# Redesigning a nanobody against a DUF2203 family protein

The target is a bacterial DUF2203 family protein.

Target sequence: MSDFQEKKYSIKEAEALIPGLKKDFEEIVELKKKLDDIGFDIVYGTFREGCSPNGTGSLPQDFLDFCGIIENNFHKVGILLRSLDEGIVDFPAKRGKDDVFITWIYPESKINYWYFPEEGYQEKKSIVDF

Starting nanobody, with residues numbered sequentially along each chain: QVQLVESGGGSVQAGGSLRLSCAASGQNTYIARWGWFRQAPGKEREGVAALRTFSGRTYYADSVKGRFTVSLDNAKNTVYLQMNSLKPEDTALYYCAASNNVIPPYWSESDFDYWGQGTQVTVSA

Computed backbone of the complex, before any changes:
Amino acid sequence: MSDFQEKKYSIKEAEALIPGLKKDFEEIVELKKKLDDIGFDIVYGTFREGCSPNGTGSLPQDFLDFCGIIENNFHKVGILLRSLDEGIVDFPAKRGKDDVFITWIYPESKINYWYFPEEGYQEKKSIVDF
Amino acid sequence: QVQLVESGGGSVQAGGSLRLSCAASGQNTYIARWGWFRQAPGKEREGVAALRTFSGRTYYADSVKGRFTVSLDNAKNTVYLQMNSLKPEDTALYYCAASNNVIPPYWSESDFDYWGQGTQVTVSA
């Protein structure tokens, strides 16, 4: 049921995106800090109890900017933000005939891991074995 | 913390139409993703349609493409499923689902945190 199109990335293609992804994470960290200051939970899109301005429930612009980054730089290009807090990003890839993920971990300069989706991220393997 | 209430189910003859509604309640809550699922007797629950609130992107199971339309009224915090050209095989208990989490792109059953109790749709030949 997903309209999320799985573009397949080579290691080279994914690594070419790393400078932009680093900037994306730096912007997200700044947006999160601003939202935390006003009591807004960036991941779940809601104010903590008692923090909503005038009780209106209006969405802060910083949250909308965060949603834009997620949509334009991840969802639209088929890149999976696995963990915001741990800085983990998955790229759909091929290893021979197998569908796999290759994984970047902020702020590393290269792709260092891959794994079979059915085994899960915890079973990630060194890219040396790719 | 988010409560979902479906309505609009009922019985209709094949070729007919129904419109399901699902209203969400929950103070100061942004719903990032909405889904419609259905479960026919003796079958596993399956995804029918989904909508991402920020972009307005919609997704449909192949079996309902061109016949069903999901839409959102943000002001009412209510998602709709317009079901046209109904077939007996559309007979099922229809569930509304929602998630606050903006990050995942997925629409599988496990990607939704809140569920309604379901509304019955019965399509007679």

All structures and effects on binding described here are computed predictions, not laboratory measurements.

## 1. R52S and R57A

What's the verdict on R52S and R57A in the binder's CDR2?

Prediction: Unfavourable, with much weaker binding. Binder R52 rests against target H75, whereas serine hydrogen-bonds to target E71, and the nanobody shifts position. Binder residue 57 only grazes the target before and after. Either lost arginine could be responsible, and the starting design remains the running best.

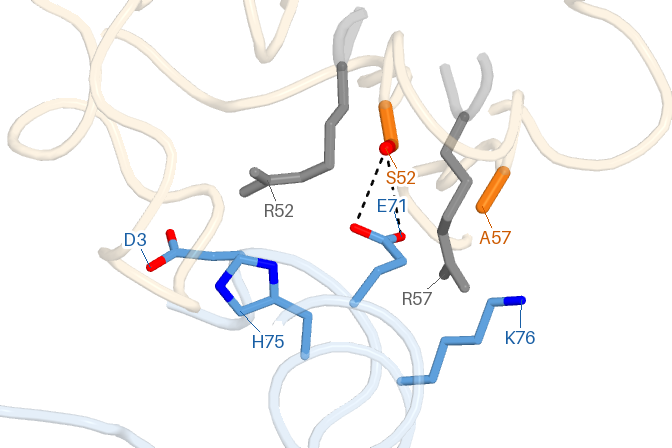
R52S and R57A near target D3, E71, H75 and K76, with old side chains gray, new ones orange and target residues blue. Only one of the repeated predictions is pictured each time, with dashes for its possible hydrogen bonds; some don't hold up in repeat predictions, and the text doesn't count them.

## 2. F54T and Y59W

Does the binder gain or lose affinity with F54T and Y59W in CDR2?

Prediction: It loses a great deal. Binder F54 lies on the target helix at L64, C67, G68 and E71, which the smaller threonine hardly reaches. Binder residue 59 moves from target D3 to M1. Lost helix packing is a plausible cause, though neither substitution is tested alone.

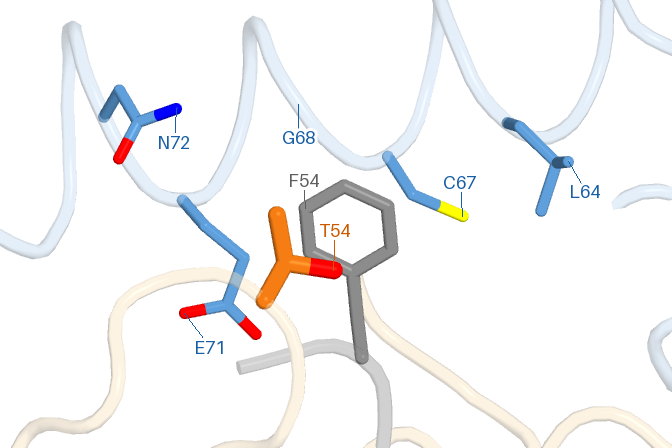
F54T beside target L64, C67, G68 and E71.

## 3. S55K, N101Y and V102W

Do S55K in CDR2 and N101Y and V102W in CDR3 improve the fit?

Prediction: No, binding worsens sharply. In the running best, binder S55 touches target E71, binder N101 meets target Y44, and binder V102 nestles against target F63 and F66. Tryptophan may be too bulky there, but the variant has no reliable bound structure to inspect.

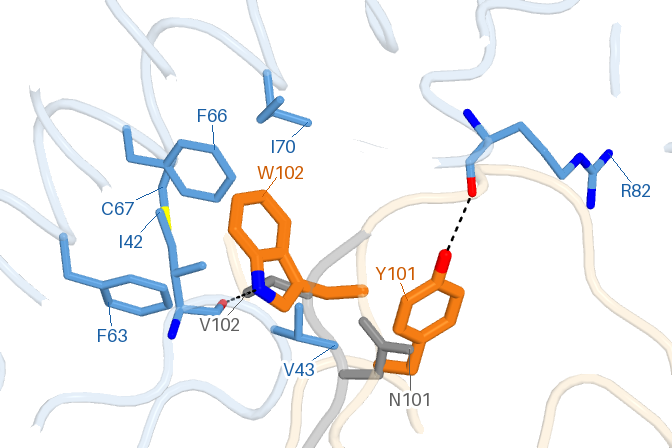
V102W and N101Y with target V43, F63, F66 and I70.

## 4. R52H

Put plainly, does R52H in CDR2 help or harm binding?

Prediction: It harms. Histidine gives up arginine's contact with target H75 and hydrogen-bonds to target E71. Elsewhere, binder N28 loses its hydrogen bond to target T46, and binder F54 leaves target L64. The new contacts apparently fail to repay the losses.

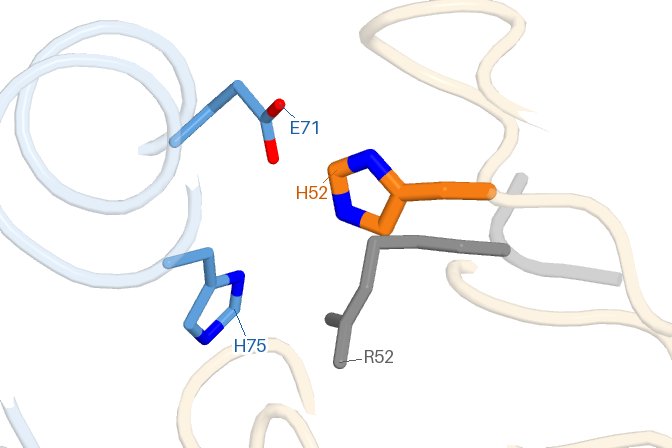
R52H beside target E71 and H75.

## 5. N28H, R52K and S55K

Suppose N28H enters CDR1 and R52K and S55K enter CDR2. Is binding expected to drop?

Prediction: Yes, it drops. Binder K52 forms a salt bridge with target E71 and a hydrogen bond to target H75. However, binder residue 55 no longer rests on target E71, nor residue 28 on target G57. One attractive charge pair does not guarantee a better interface.

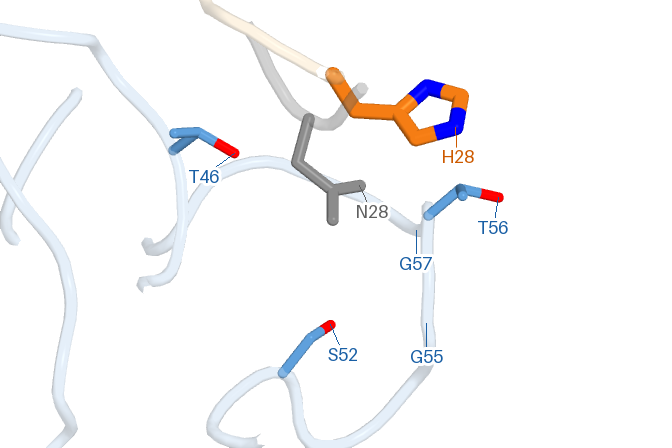
N28H near target T46, S52 and G57.

## 6. N100Q, I103T and P105L

What's the verdict on N100Q, I103T and P105L in CDR3?

Prediction: Strongly unfavourable, with no dependable binding arrangement. Before the change, binder N100 touches target Y44, binder I103 sits among target F66, L81 and L84, and binder P105 meets target F4, H75 and L80. Polar threonine may suit that greasy patch poorly, but its effect cannot be separated from the others.

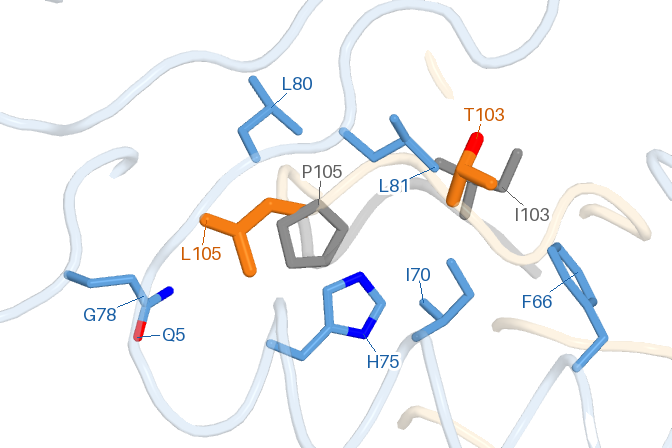
I103T and P105L with target F66, H75, L80 and L81.

## 7. N28E and I103L

Is affinity gained or lost with N28E in CDR1 and I103L in CDR3?

Prediction: It is gained. Binder E28 keeps the backbone hydrogen bond to target T46 and adds bonds to target S52 and the backbone of G57, natural partners for a carboxylate. Binder L103 stays hydrophobic but branches differently, exchanging target F66 and L84 for V43 and I70 while keeping L81. Either could drive the gain, and both carry forward in the running best.

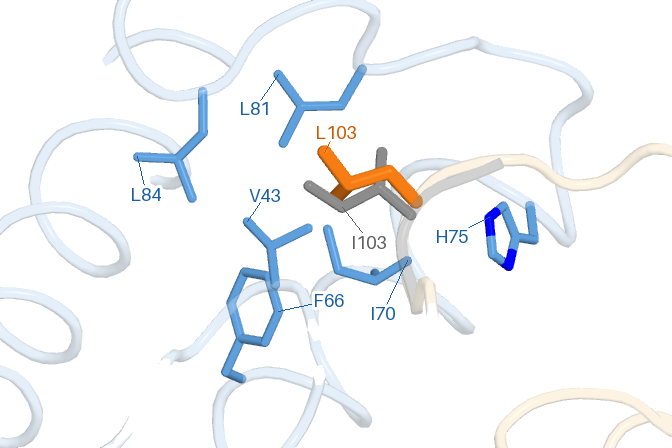
I103L among target V43, F66, I70, L81 and L84.

## 8. R57L

Does R57L in CDR2 improve complementarity with the target?

Prediction: No, binding becomes much worse. Binder R57 has no stable contact here, and leucine only brushes target H75 and K76, so local contacts explain little. The damage may lie in CDR1, where binder E28 and Y30 lose hydrogen bonds to target T46, S52 and G45.

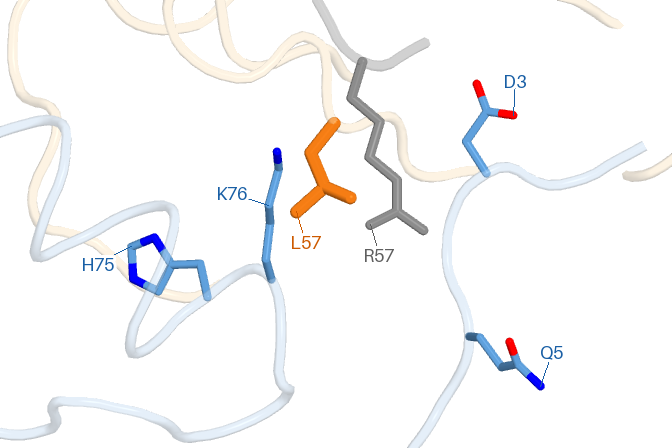
R57L near target H75 and K76.

## 9. R57L and P105Y

Does pairing R57L with the CDR3 substitution P105Y help or harm?

Prediction: It harms binding, though less than R57L alone. Binder L57 now reaches target F4 and K76, while tyrosine keeps proline's contacts with target H75 and L80. CDR1 again loses its backbone hydrogen bonds to target G45 and T46, which may explain the deficit.

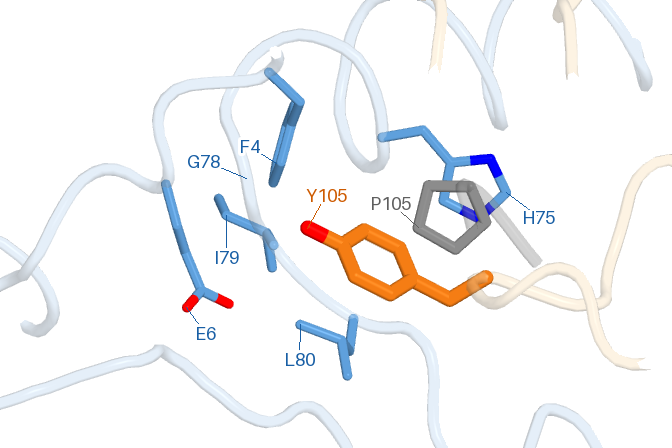
P105Y with target F4, H75, G78 and L80.

## 10. R57K and Y106N

With R57K in CDR2 and Y106N in CDR3, should we expect binding to fall?

Prediction: Yes, it falls. Neither arginine nor lysine at binder position 57 holds a lasting contact. Binder Y106 lies against target F4 and L80, and the small, polar asparagine loses both. The missing ring is the likelier cause, although it is not isolated.

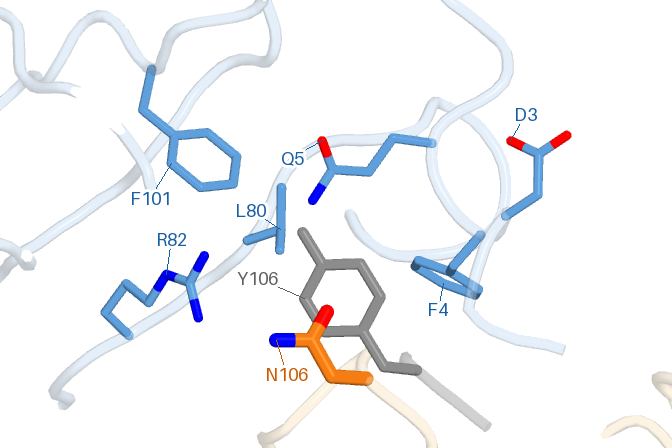
Y106N near target F4, L80 and F101.

## 11. P105Y

What's the verdict on P105Y by itself?

Prediction: Neutral, with binding about unchanged. The larger ring keeps target H75 and L80, adds F4 and G78, and hydrogen-bonds to the backbone of target Q5. Losses elsewhere, including binder Y30's contact with target C67, may offset this. The running best stays as it is.

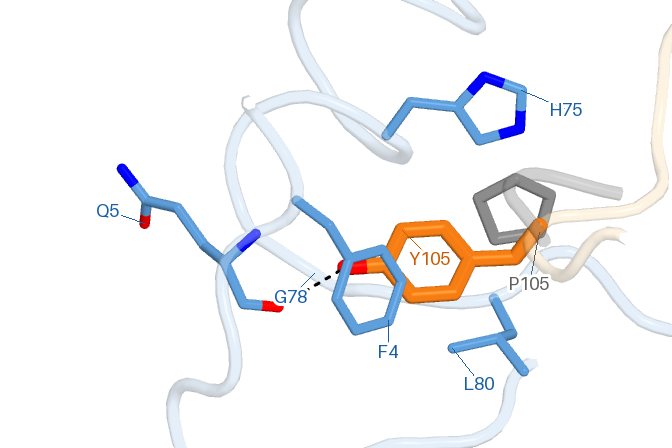
P105Y beside target F4, Q5, H75, G78 and L80.

## 12. T29V, N100R and Y106T

Does a variant with T29V in CDR1 and N100R and Y106T in CDR3 gain or lose affinity?

Prediction: It loses affinity. Binder residue 29 has little contact either way, and binder R100 still meets target Y44. Binder T106 gives up target F4 and L80, while binder Y30 loses its backbone bond to target G45. This again suggests, without proving, that the binder's Y106 ring matters.

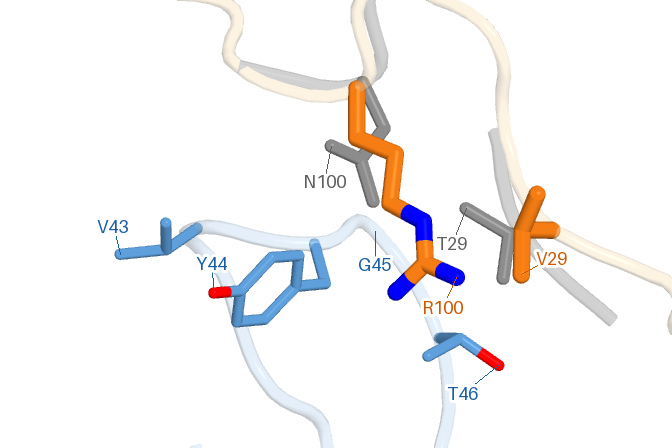
N100R and T29V near target Y44, G45 and T46.

## 13. Y30L, F54S and V102L

Do Y30L, F54S and V102L, one in each CDR, make the surfaces fit better?

Prediction: No, binding is far weaker, and no convincing complex emerges. In the running best, binder Y30 covers target G45, L59, F63 and C67, binder F54 covers target C67, G68 and E71, and binder V102 meets target F63, F66 and I70. Removing both rings while enlarging the valine probably disrupts this largely hydrophobic seam.

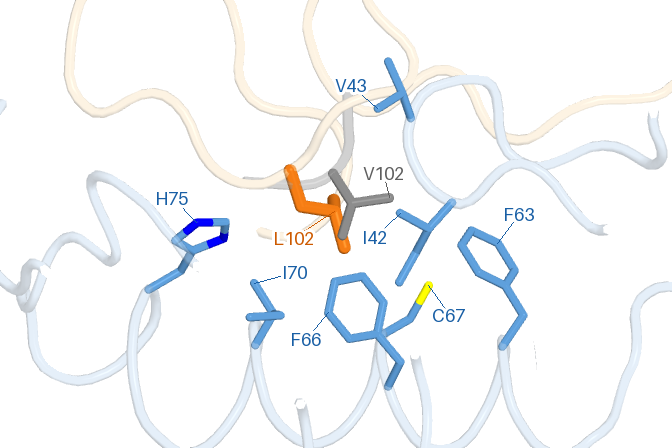
V102L among target V43, F63, F66 and I70.

## 14. Y30M and P105E

Do Y30M in CDR1 and P105E in CDR3 help or harm binding?

Prediction: They harm it severely. Flexible methionine replaces the ring lying on target L59, F63 and C67, and a charge replaces the proline beside hydrophobic target L80. Either could be costly, but the variant's placement is too uncertain to tell.

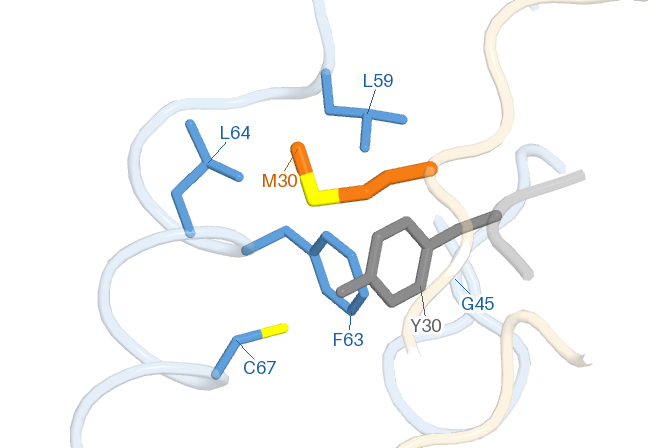
Y30M beside target G45, L59, F63 and C67.

## 15. W107F

Assume W107F is introduced in CDR3. Is binding expected to drop?

Prediction: No, it rises. Tryptophan touches target M1 and D3, whereas the smaller phenylalanine makes no consistent contact. Binder V102 gains packing against target V43, so the loop may settle better, but the contacts do not clearly explain the gain. W107F joins the running best.

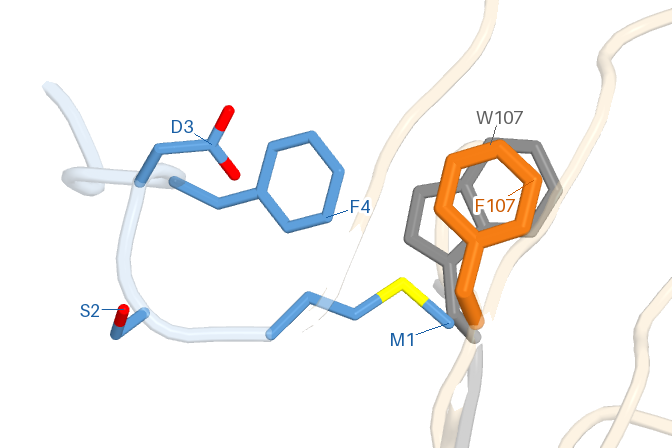
W107F near target M1, S2, D3 and F4.

## 16. R57L, P104V and P105Y

What's the verdict on R57L in CDR2 with P104V and P105Y in CDR3?

Prediction: Favourable, as binding improves. In the current running best, binder R57 forms a salt bridge with target E71 but sits near the like-charged target K76. Leucine removes both attraction and repulsion. Binder residue 104 only skims the target before and after, while binder Y105 extends from target H75 to F4, G78 and L80. Binder S55 and Y60 gain hydrogen bonds to target E71 and D3, respectively.

Replacing adjacent prolines may let CDR3 rearrange. Still, this design differs from trial 9 by both P104V and W107F, so neither earns sole credit. All three substitutions carry forward.

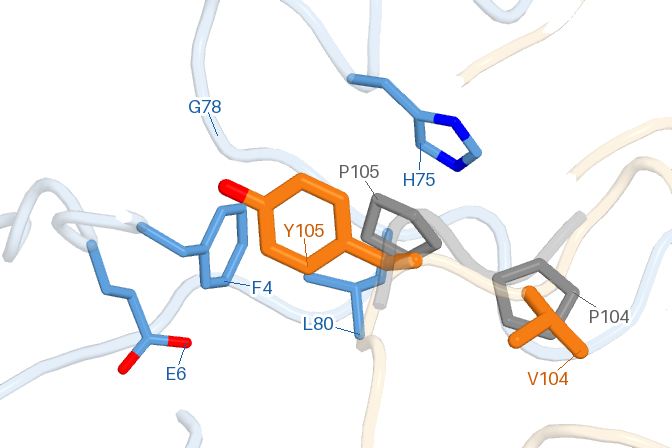
P105Y and P104V with target F4, H75, G78 and L80.

## What the target wants

The overall best design comes from trial 16 and carries N28E, R57L, I103L, P104V, P105Y and W107F. It is predicted to bind far better than the start, with a confidently modelled interface.

Final sequence: QVQLVESGGGSVQAGGSLRLSCAASGQETYIARWGWFRQAPGKEREGVAALRTFSGLTYYADSVKGRFTVSLDNAKNTVYLQMNSLKPEDTALYYCAASNNVLVYYFSESDFDYWGQGTQVTVSA

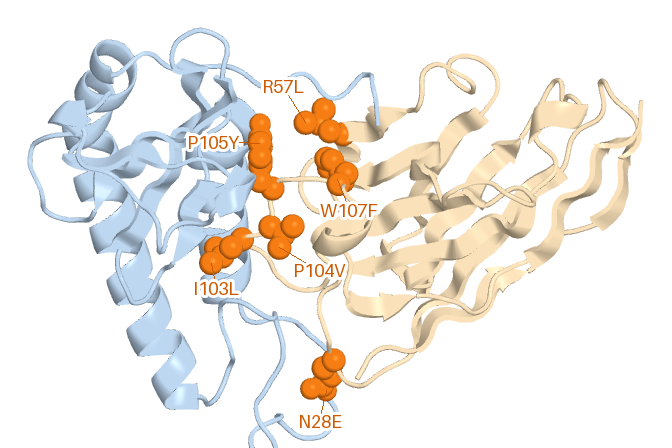
The final complex, with the target pale blue, the binder pale orange and side chains changed from the start as orange spheres.

The predictions favour hydrophobic coverage of the target helix from F63 to E71, using aromatic rings at binder positions 30 and 54, a compact valine at 102 and leucine at 103. Beside it, they favour binder E28 and the Y30 backbone hydrogen-bonding to the target loop spanning G45 to G57. The target's F4 and L80 patch appears to suit tyrosine at binder position 106 and, in the final combination, at 105. Phenylalanine is preferred to tryptophan at binder position 107.

On the binder, the predictions argue against replacing R52, putting small polar residues at 54, 103 or 106, enlarging 102 or adding negative charge at 105. Most of these lessons come from combined substitutions and remain inferences. Context matters too: R57L is strongly disfavoured alone, yet belongs to the design with the best predicted binding.